# A minibinder against a HEPN AbiU2-like domain-containing protein

A methionine on a short strand between two helices marks the binding site on this target, a HEPN AbiU2-like domain-containing protein from Burkholderiaceae. All structures and binding outcomes here are predictions, with no measured affinities behind them.

Target sequence: MTKTIELDIPDVPAPTNPFLGYWGAQLVIGHFSESSKIITLSSTFVRCVFSAREDYLAATKHLCTAFQSTREMHLSELYRSIARFESCISSMYLAERAFVRLRRCDELSAESAAVINQEKPAFIAPTVTGKLKAARDTMEHIEELLAKGKLTEDLPYMVQPTGEEHPRTDPAQLADTVVVIDRLRIGEHVVRFAELAEWLGEMIVYVEKLRSLMPTRYTSTRGPH

Starting binder, 63 residues: MKFRLDDNSPPLDFAAAIILWFAGLTYTLDDDTRDAEIEPDRDDDGELVLIVHFANGEELRIR

Predicted structure:
Amino acid sequence: MTKTIELDIPDVPAPTNPFLGYWGAQLVIGHFSESSKIITLSSTFVRCVFSAREDYLAATKHLCTAFQSTREMHLSELYRSIARFESCISSMYLAERAFVRLRRCDELSAESAAVINQEKPAFIAPTVTGKLKAARDTMEHIEELLAKGKLTEDLPYMVQPTGEEHPRTDPAQLADTVVVIDRLRIGEHVVRFAELAEWLGEMIVYVEKLRSLMPTRYTSTRGPH
Amino acid sequence: MKFRLDDNSPPLDFAAAIILWFAGLTYTLDDDTRDAEIEPDRDDDGELVLIVHFANGEELRIR
């Protein structure tokens, strides 16, 4: 019996300004608020979103390299992919928490609040928070649970890129089955790559919304002078 | 993205088994693939490489 292995890992489009150093400089030198709390929360959100996207893309590349159909297997690339997905999830959770707190700051100007709070992003929904938190908490405690003998034989020992096996439905296909790798299993929890891409894509939209509040407006009043 | 095992040769059968094992999925090797010899080697950078020698003379290199 033969198998086709497919990776279903959606792309995450780049922000208009992918220059993380630019965002860092703007948040320190030319920021949209004098509040240290707002500066800290917004810079944390932006940094973690850029880091998460970078990790997601690197993890995808590593996984593709590990799955190449050659007579040379790069098994270390699989471990690198897993490490980058772990980092991606941790960064996304921290980004989400920073953004929730940023939205609630009384120190936000009316203009900033209008941009940030115009609508409620899906990525801060309780179900999304719960999935990210559960995945992050499980990754942080796997070694500790093993050391304390609390794990059962049924718990996975690592983060697993995984999916489902499907019988052939296309008579033109050479393989008898198709295995579609489209999710991460983390202990008893599952996070789909499509979910990560959707949530991260929305976080990037909000990075762009924060960019609209940056000193371009302040710079334009200083520039003509 | 799509990875395909398109010739079902012993090296690719063995590689697929490893990939699916890491995914927590079951894969049964052919007897000829299972009857293999593994030896260490080093690449041009001096890093360890495992060479899997199959009964049909083909190889899989794992790093």
């Amino acid at each position: 019996m033969t198998k086709t292995i497919e990776l279903d890992i959606p792309d995450v489009p780049a922000p208009t300004n992918p220059f993380l150093g630019y965002w860092g400089a703007q948040l320190v030198i030319g920021h949209f608020s004098e509040s240290s709390k707002i500066i800290t929360l917004s810079s944390t959100f932006v940094r973690c979103v850029f880091s998460a996207r970078e990790d997601y893309l690197a993890a995808t590349k590593h996984l593709c390299t590990a799955f190449q159909s050659t007579r040379e297997m790069h098994l270390s690339e699989l471990y690198r992919s897993i490490a980058r997905f772990e980092s991606c999830i941790s960064s996304m959770y921290l980004a989400e928490r920073a953004f929730v707190r940023l939205r609630r700051c009384d120190e936000l100007s009316a203009e900033s609040a209008a941009v940030i709070n115009q609508e409620k992003p899906a990525f801060i929904a309780p179900t999304v928070t719960g999935k990210l938190k559960a995945a992050r908490d499980t990754m942080e405690h796997i070694e500790e649970l093993l050391a304390k003998g609390k794990l059962t034989e049924d718990l996975p020992y690592m983060v697993q890129p995984t999916g489902e096996e499907h019988p052939r439905t296309d008579p033109a296909q050479l393989a008898d089955t198709v295995v579609v790798i489209d999710r991460l299993r983390i202990g008893e929890h599952v996070v789909r790559f499509a979910e990560l891409a959707e949530w991260l894509g929305e976080m990037i939209v909000y990075v762009e919304k924060l960019r609209s509040l940056m000193p371009t407006r302040y710079t334009s009043t200083r520039g003509p002078h | 993205m799509k990875f395909r095992l398109d010739d079902n040769s012993p090296p690719l059968d063995f590689a697929a088994a490893i990939i699916l094992w890491f995914a927590g999925l079951t894969y049964t090797l052919d007897d000829d693939t299972r009857d293999a010899e593994i030896e260490p080697d080093r690449d041009d950078d001096g890093e360890l490489v495992l060479i899997v020698h199959f009964a049909n003379g083909e190889e899989l290199r794992i790093r």

In the starting model, the binder's first strand pairs with target I5 and L7, and its fourth strand runs along target R71 to S76. Its first helix lies against target F67, M73 and L75. Each step makes one or two substitutions in the current lead, the best design so far, and is compared with that lead.

## The first helix and the loop before it

Step 1 combines S to R at position 9 with E to S at position 59, and is predicted to impair binding. In the lead, loop residue S9 hydrogen bonds to target R71, which E59 on the fourth strand only grazes. The variant cannot be placed reliably. Repulsion between the arginines is plausible, but neither substitution is tested alone.

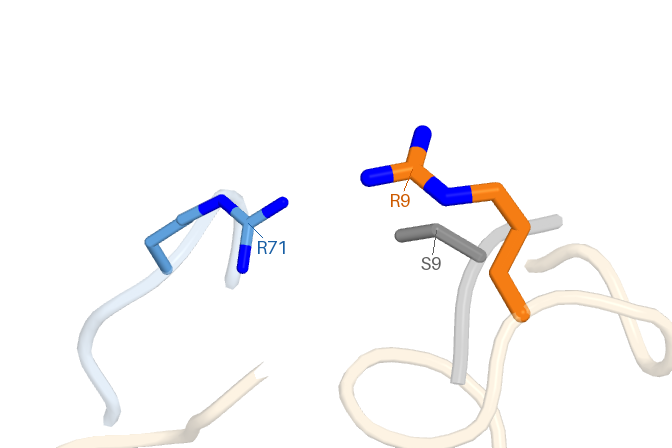
S to R at position 9 near target R71, with the old side chain in gray, the new one in orange and the target in blue. In every panel, a dashed line is a polar contact in that particular model; a bond that most other predictions lack is treated as absent in the text.

With N to D at position 8 and I to F at position 19, step 2 is predicted to bind worse. Binder N8, in the loop, hardly reaches target T2, whereas I19 in the helix rests on target F67 and M73. No dependable pose emerges. The ring may be too bulky there, although the new charge could also contribute.

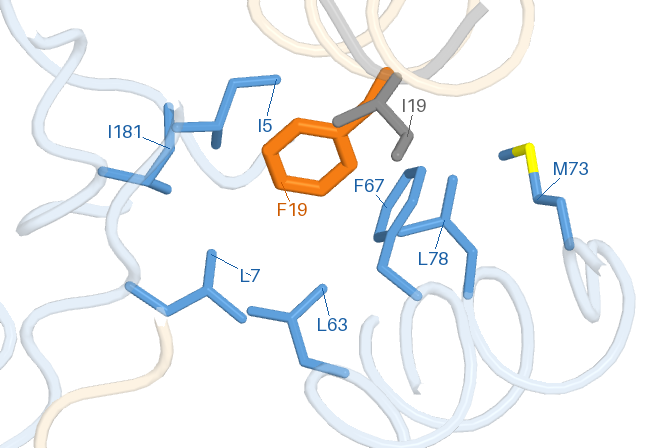
I to F at position 19, among target residues including I5, F67, M73 and L78.

Step 3, I to Y at position 19 alone, is also less likely to bind, by the model. The packing against target F67 and M73 gives way to an uncertain placement, which strengthens the inference that an aromatic ring fits poorly here.

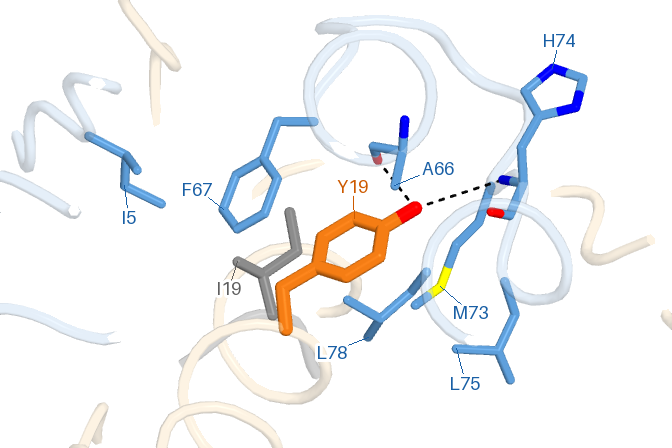
I to Y at position 19, with target A66, F67, M73 and L75 nearby.

In step 4, I to L at position 19 is predicted to improve binding, and the variant becomes the current lead. L19 still meets target F67 and M73. Binder I18 gains contact with target L75 and binder I62 with target M73, while binder R63 stops packing against target E72. Leucine has the same size as isoleucine but branches farther from the backbone, which may let the helix settle more snugly.

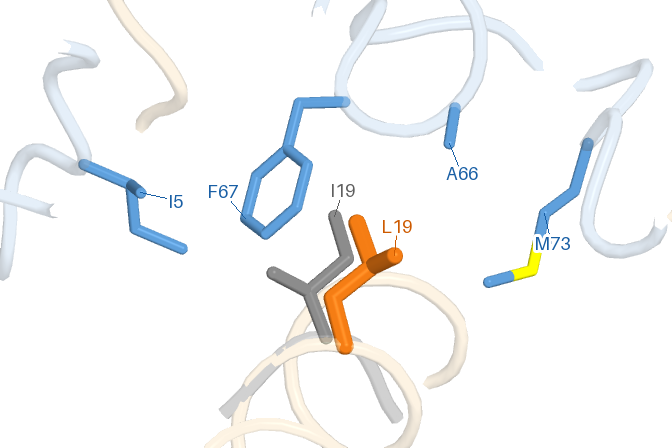
I to L at position 19, beside target I5, A66, F67 and M73.

## Around target T70 and R71

Step 5 changes L to F at position 12 and is predicted to be harmful. Either side chain, near the start of the helix, lies against target T70, but the pose moves. The first strand slides along its partner, so binder F3 pairs with target L7 instead of I5, and binder M1 leaves target F67 and Q68 for I9 and T60. The larger ring may force this adjustment, though the contacts do not reveal what makes it costly.

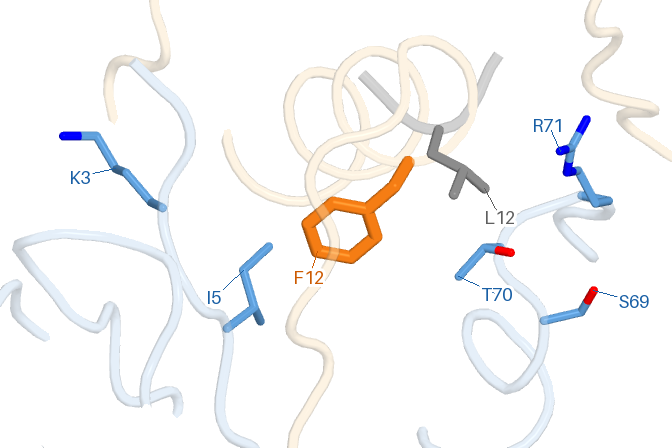
L to F at position 12, with target S69, T70 and R71.

L to Q at position 60, in step 6, is predicted to impair binding severely. Binder L60 sits on the fourth strand against target R71, and the glutamine variant has no trustworthy pose. An arginine's long hydrocarbon stem can serve as a nonpolar surface, which leucine probably covers better than a polar amide does.

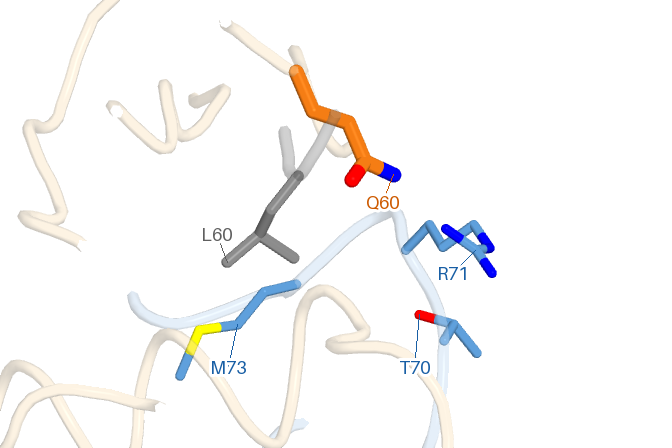
L to Q at position 60, overlaid on the earlier design's pose beside target T70, R71 and M73.

## The first strand and the loops flanking the helix

Step 7 pairs K to N at position 2 with S to Y at position 9, and the variant is predicted to bind worse. On the first strand, K2 touches target T4 and E6, while N2 keeps only T4. Y9 skims target T70 and R71 without the serine's hydrogen bond. Binder P11, L12 and I18 also lose packing, although L60 gains target E72. Either substitution could be responsible.

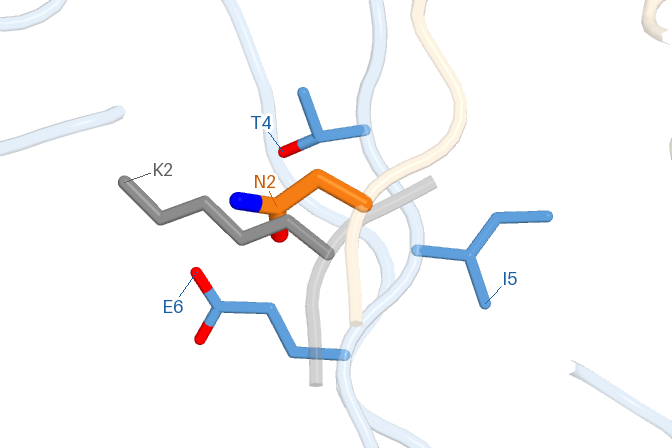
K to N at position 2, opposite target T4, I5 and E6.

Step 8 brings F to A at position 3 and T to P at position 26, which together are predicted to be helpful. Both enter the current lead. Binder F3 lay against target I5 and S69, whereas A3 pairs with the backbone of target L7 and nestles against L7 and C64. Binder M1 now pairs with target I9, and binder L5 with target I5. In the loop after the helix, P26 makes a backbone hydrogen bond to target K3, which T26 scarcely reached.

The longer strand pairing and a stiffer loop may both help, but their effects cannot be separated. A similar slide accompanies the poorer result in step 5, so moving the strand is evidently no guarantee of a gain.

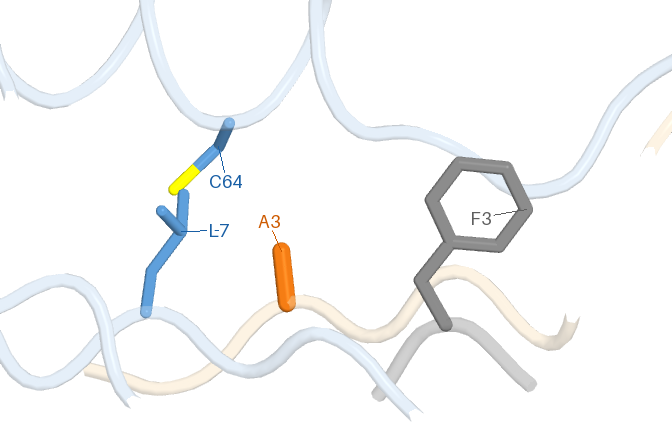
F to A at position 3 beside target L7 and C64, with the old binder overlaid on the new pose.

In step 9, Y to R at position 27 makes the design less likely to bind, by the model. Both residues only brush target K3 from this loop, so the contacts do not explain the result.

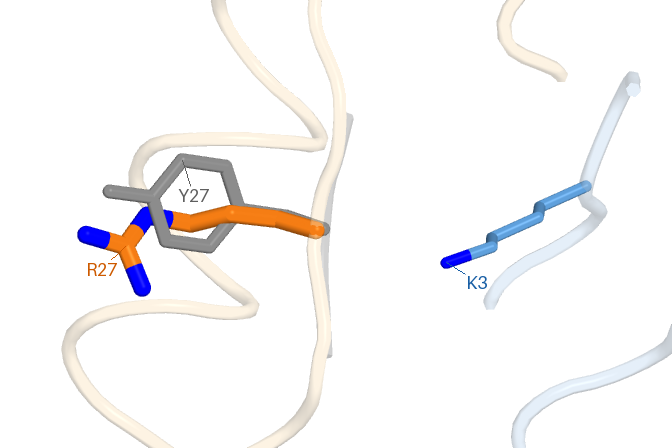
Y to R at position 27, near target K3.

## The helix face against target F67, M73 and L75

Step 10 introduces L to P at position 19 and F to Y at position 22, and is predicted to bind far worse. In the lead, L19 covers target F67 and M73, while F22 meets target L75, L78 and Y157 and makes a backbone hydrogen bond to Q160. The variant finds no convincing placement. Proline probably disrupts the helix, and the tyrosine hydroxyl may be hard to bury, but their shares are unknown.

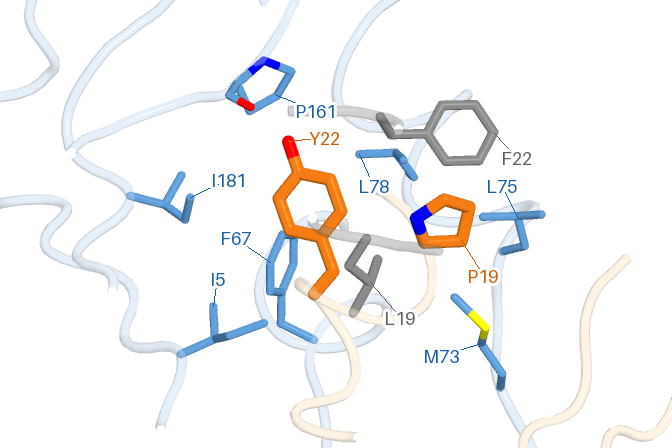
L to P at position 19 and F to Y at position 22, overlaid on the earlier design's pose near target F67, M73, L75 and L78.

For step 11, L to E at position 19 is predicted to be very harmful. The contact with target F67 and M73 is replaced by an unresolved pose, presumably because burying a charge against these nonpolar residues is costly. Taken together, the variants at position 19 suggest a need for a medium-sized aliphatic side chain that suits a helix.

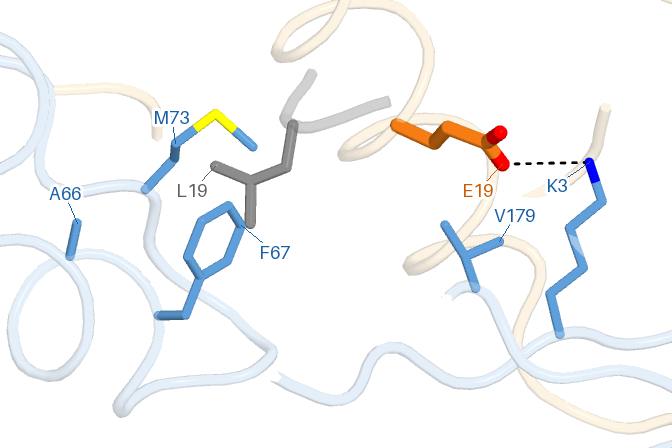
L to E at position 19, with target A66, F67, M73 and V179.

## The strand ends and the rim of the site

Step 12, M to Y at position 1, is predicted to be harmless but no real help, so the lead keeps methionine. M1 pairs with target I9 and touches T60 and C64, whereas Y1 retains only C64. Binder A3 and L5 also lose their backbone bonds to the target strand. The contacts leave it unclear why these losses cost so little.

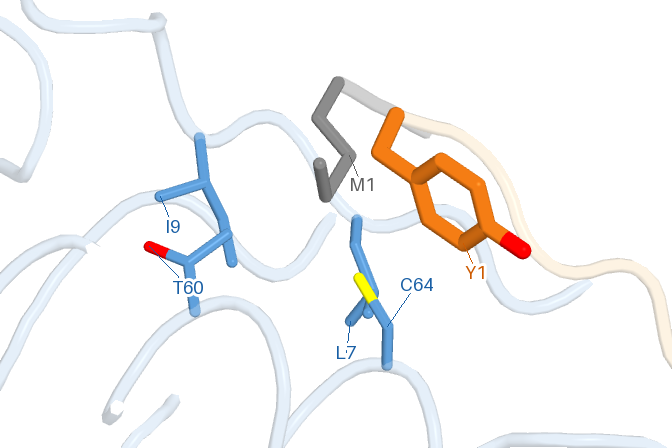
M to Y at position 1, among target L7, I9, T60 and C64.

With D to S at position 7, step 13 is predicted to bind better and becomes the current lead. Both residues lie against target K3, just past the binder's first strand. D7 bonds to the K3 backbone through its side chain, while S7 does so backbone to backbone. Binder M1 and K2 gain contacts with target K61 and D8, respectively, and binder R4 gains a backbone bond to target S69. The small, neutral serine may allow the strand pairing to run farther.

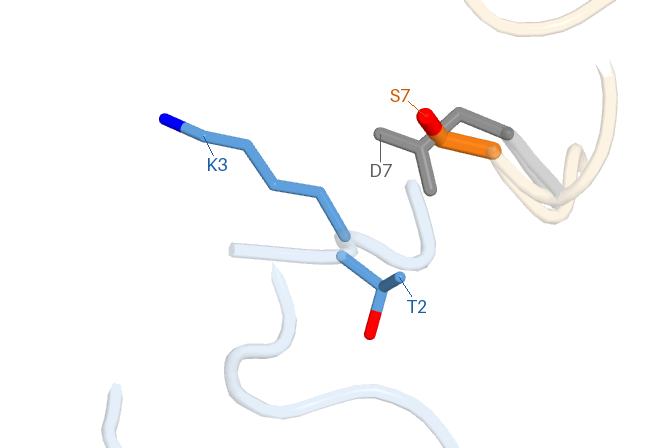
D to S at position 7, next to target T2 and K3.

Step 14 changes L to S at position 25 and is predicted to impair binding. L25 rests on target G163 from the loop after the helix, and the shorter serine hardly reaches it. Binder P26 loses its bond to target K3. New contacts from binder S7, L12 and Y27 apparently do not make up for these losses.

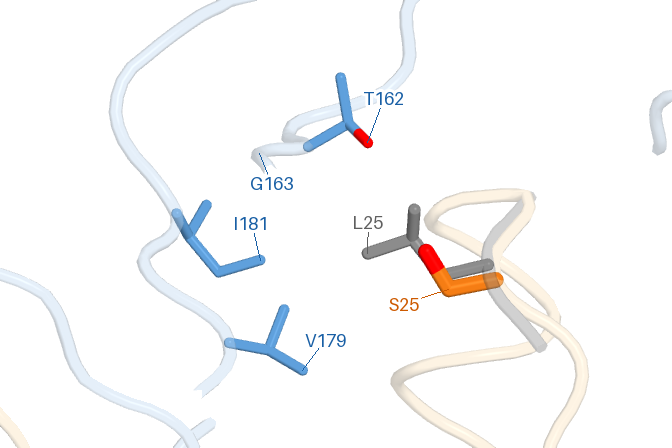
L to S at position 25, near target T162, G163, V179 and I181.

After S to E at position 7, in step 15, the design is less likely to bind, by the model. E7 still touches target K3 but loses the backbone pairing. Also gone are the contacts of binder M1 with target K61, A3 with F67, and R4 with S69. Both acidic residues thus fare worse than serine, which suggests that backbone geometry matters more here than an opposite charge near the lysine.

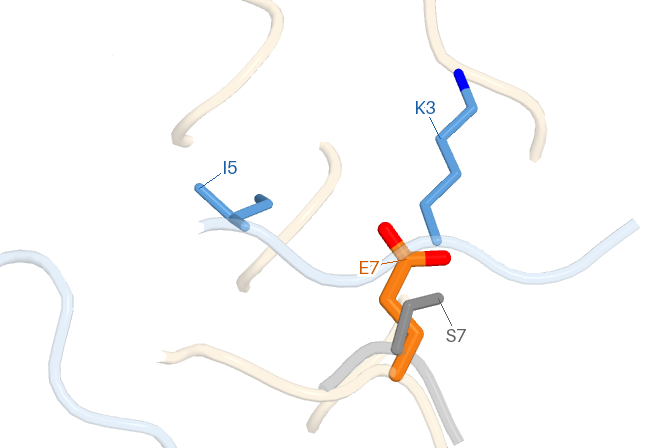
S to E at position 7, beside target K3 and I5.

Step 16 combines L to N at position 12 with W to R at position 21, and is predicted to be harmful. In the lead, these helix residues lie against target T70 and P156, respectively. N12 only grazes target S69 and T70, and R21 holds no lasting contact. Salt bridges from binder R4 to target E6 and from binder R61 to target E72 disappear, as does the P26 bond to target K3. Lost nonpolar packing at either position could be the cause.

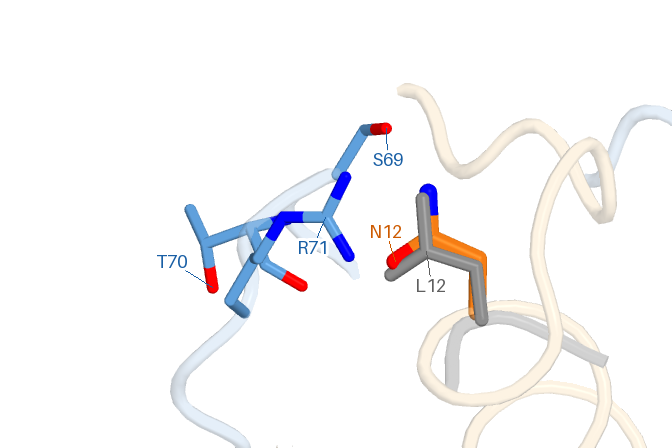
L to N at position 12, with target S69, T70 and R71.

## The interface as a whole

The best design is the lead from step 13, which is predicted to bind far better than the start and has a confidently modelled interface. It carries F to A at position 3, D to S at position 7, I to L at position 19 and T to P at position 26.

Final binder: MKARLDSNSPPLDFAAAILLWFAGLPYTLDDDTRDAEIEPDRDDDGELVLIVHFANGEELRIR

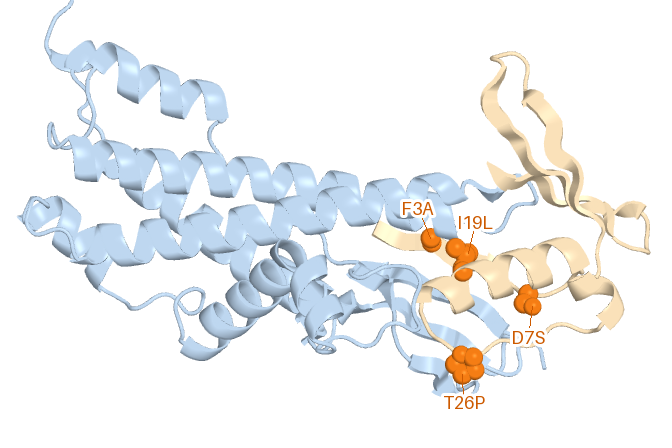
The whole final complex, with the target in pale blue, the binder in pale orange and the side chains that differ from the start as orange spheres.

The predictions favor a binder that pairs with the target's backbone on either side of a nonpolar helix face. Binder positions 1, 3, 5 and 7 pair with target I9, L7, I5 and K3. Serine is preferred to an acidic residue at position 7, and position 1 tolerates tyrosine. Alanine at 3 and proline at 26 are supported only as a pair. On the other side, binder R61 and R63 bond to the backbone from target R71 to S76 and form salt bridges with E72. Binder E58 and L60 engage target R71, with leucine strongly preferred to glutamine at 60.

On the helix, the predictions favor leucine at position 19 against target F67 and M73, alongside the nonpolar binder residues I18, L20 and F22. They favor keeping L12 and L25 at the rim and, less certainly, S9 and W21, which change only alongside other residues. They argue against aromatic rings at positions 12 and 19, a short polar residue at 25, and especially a negative charge or, probably, a proline at 19.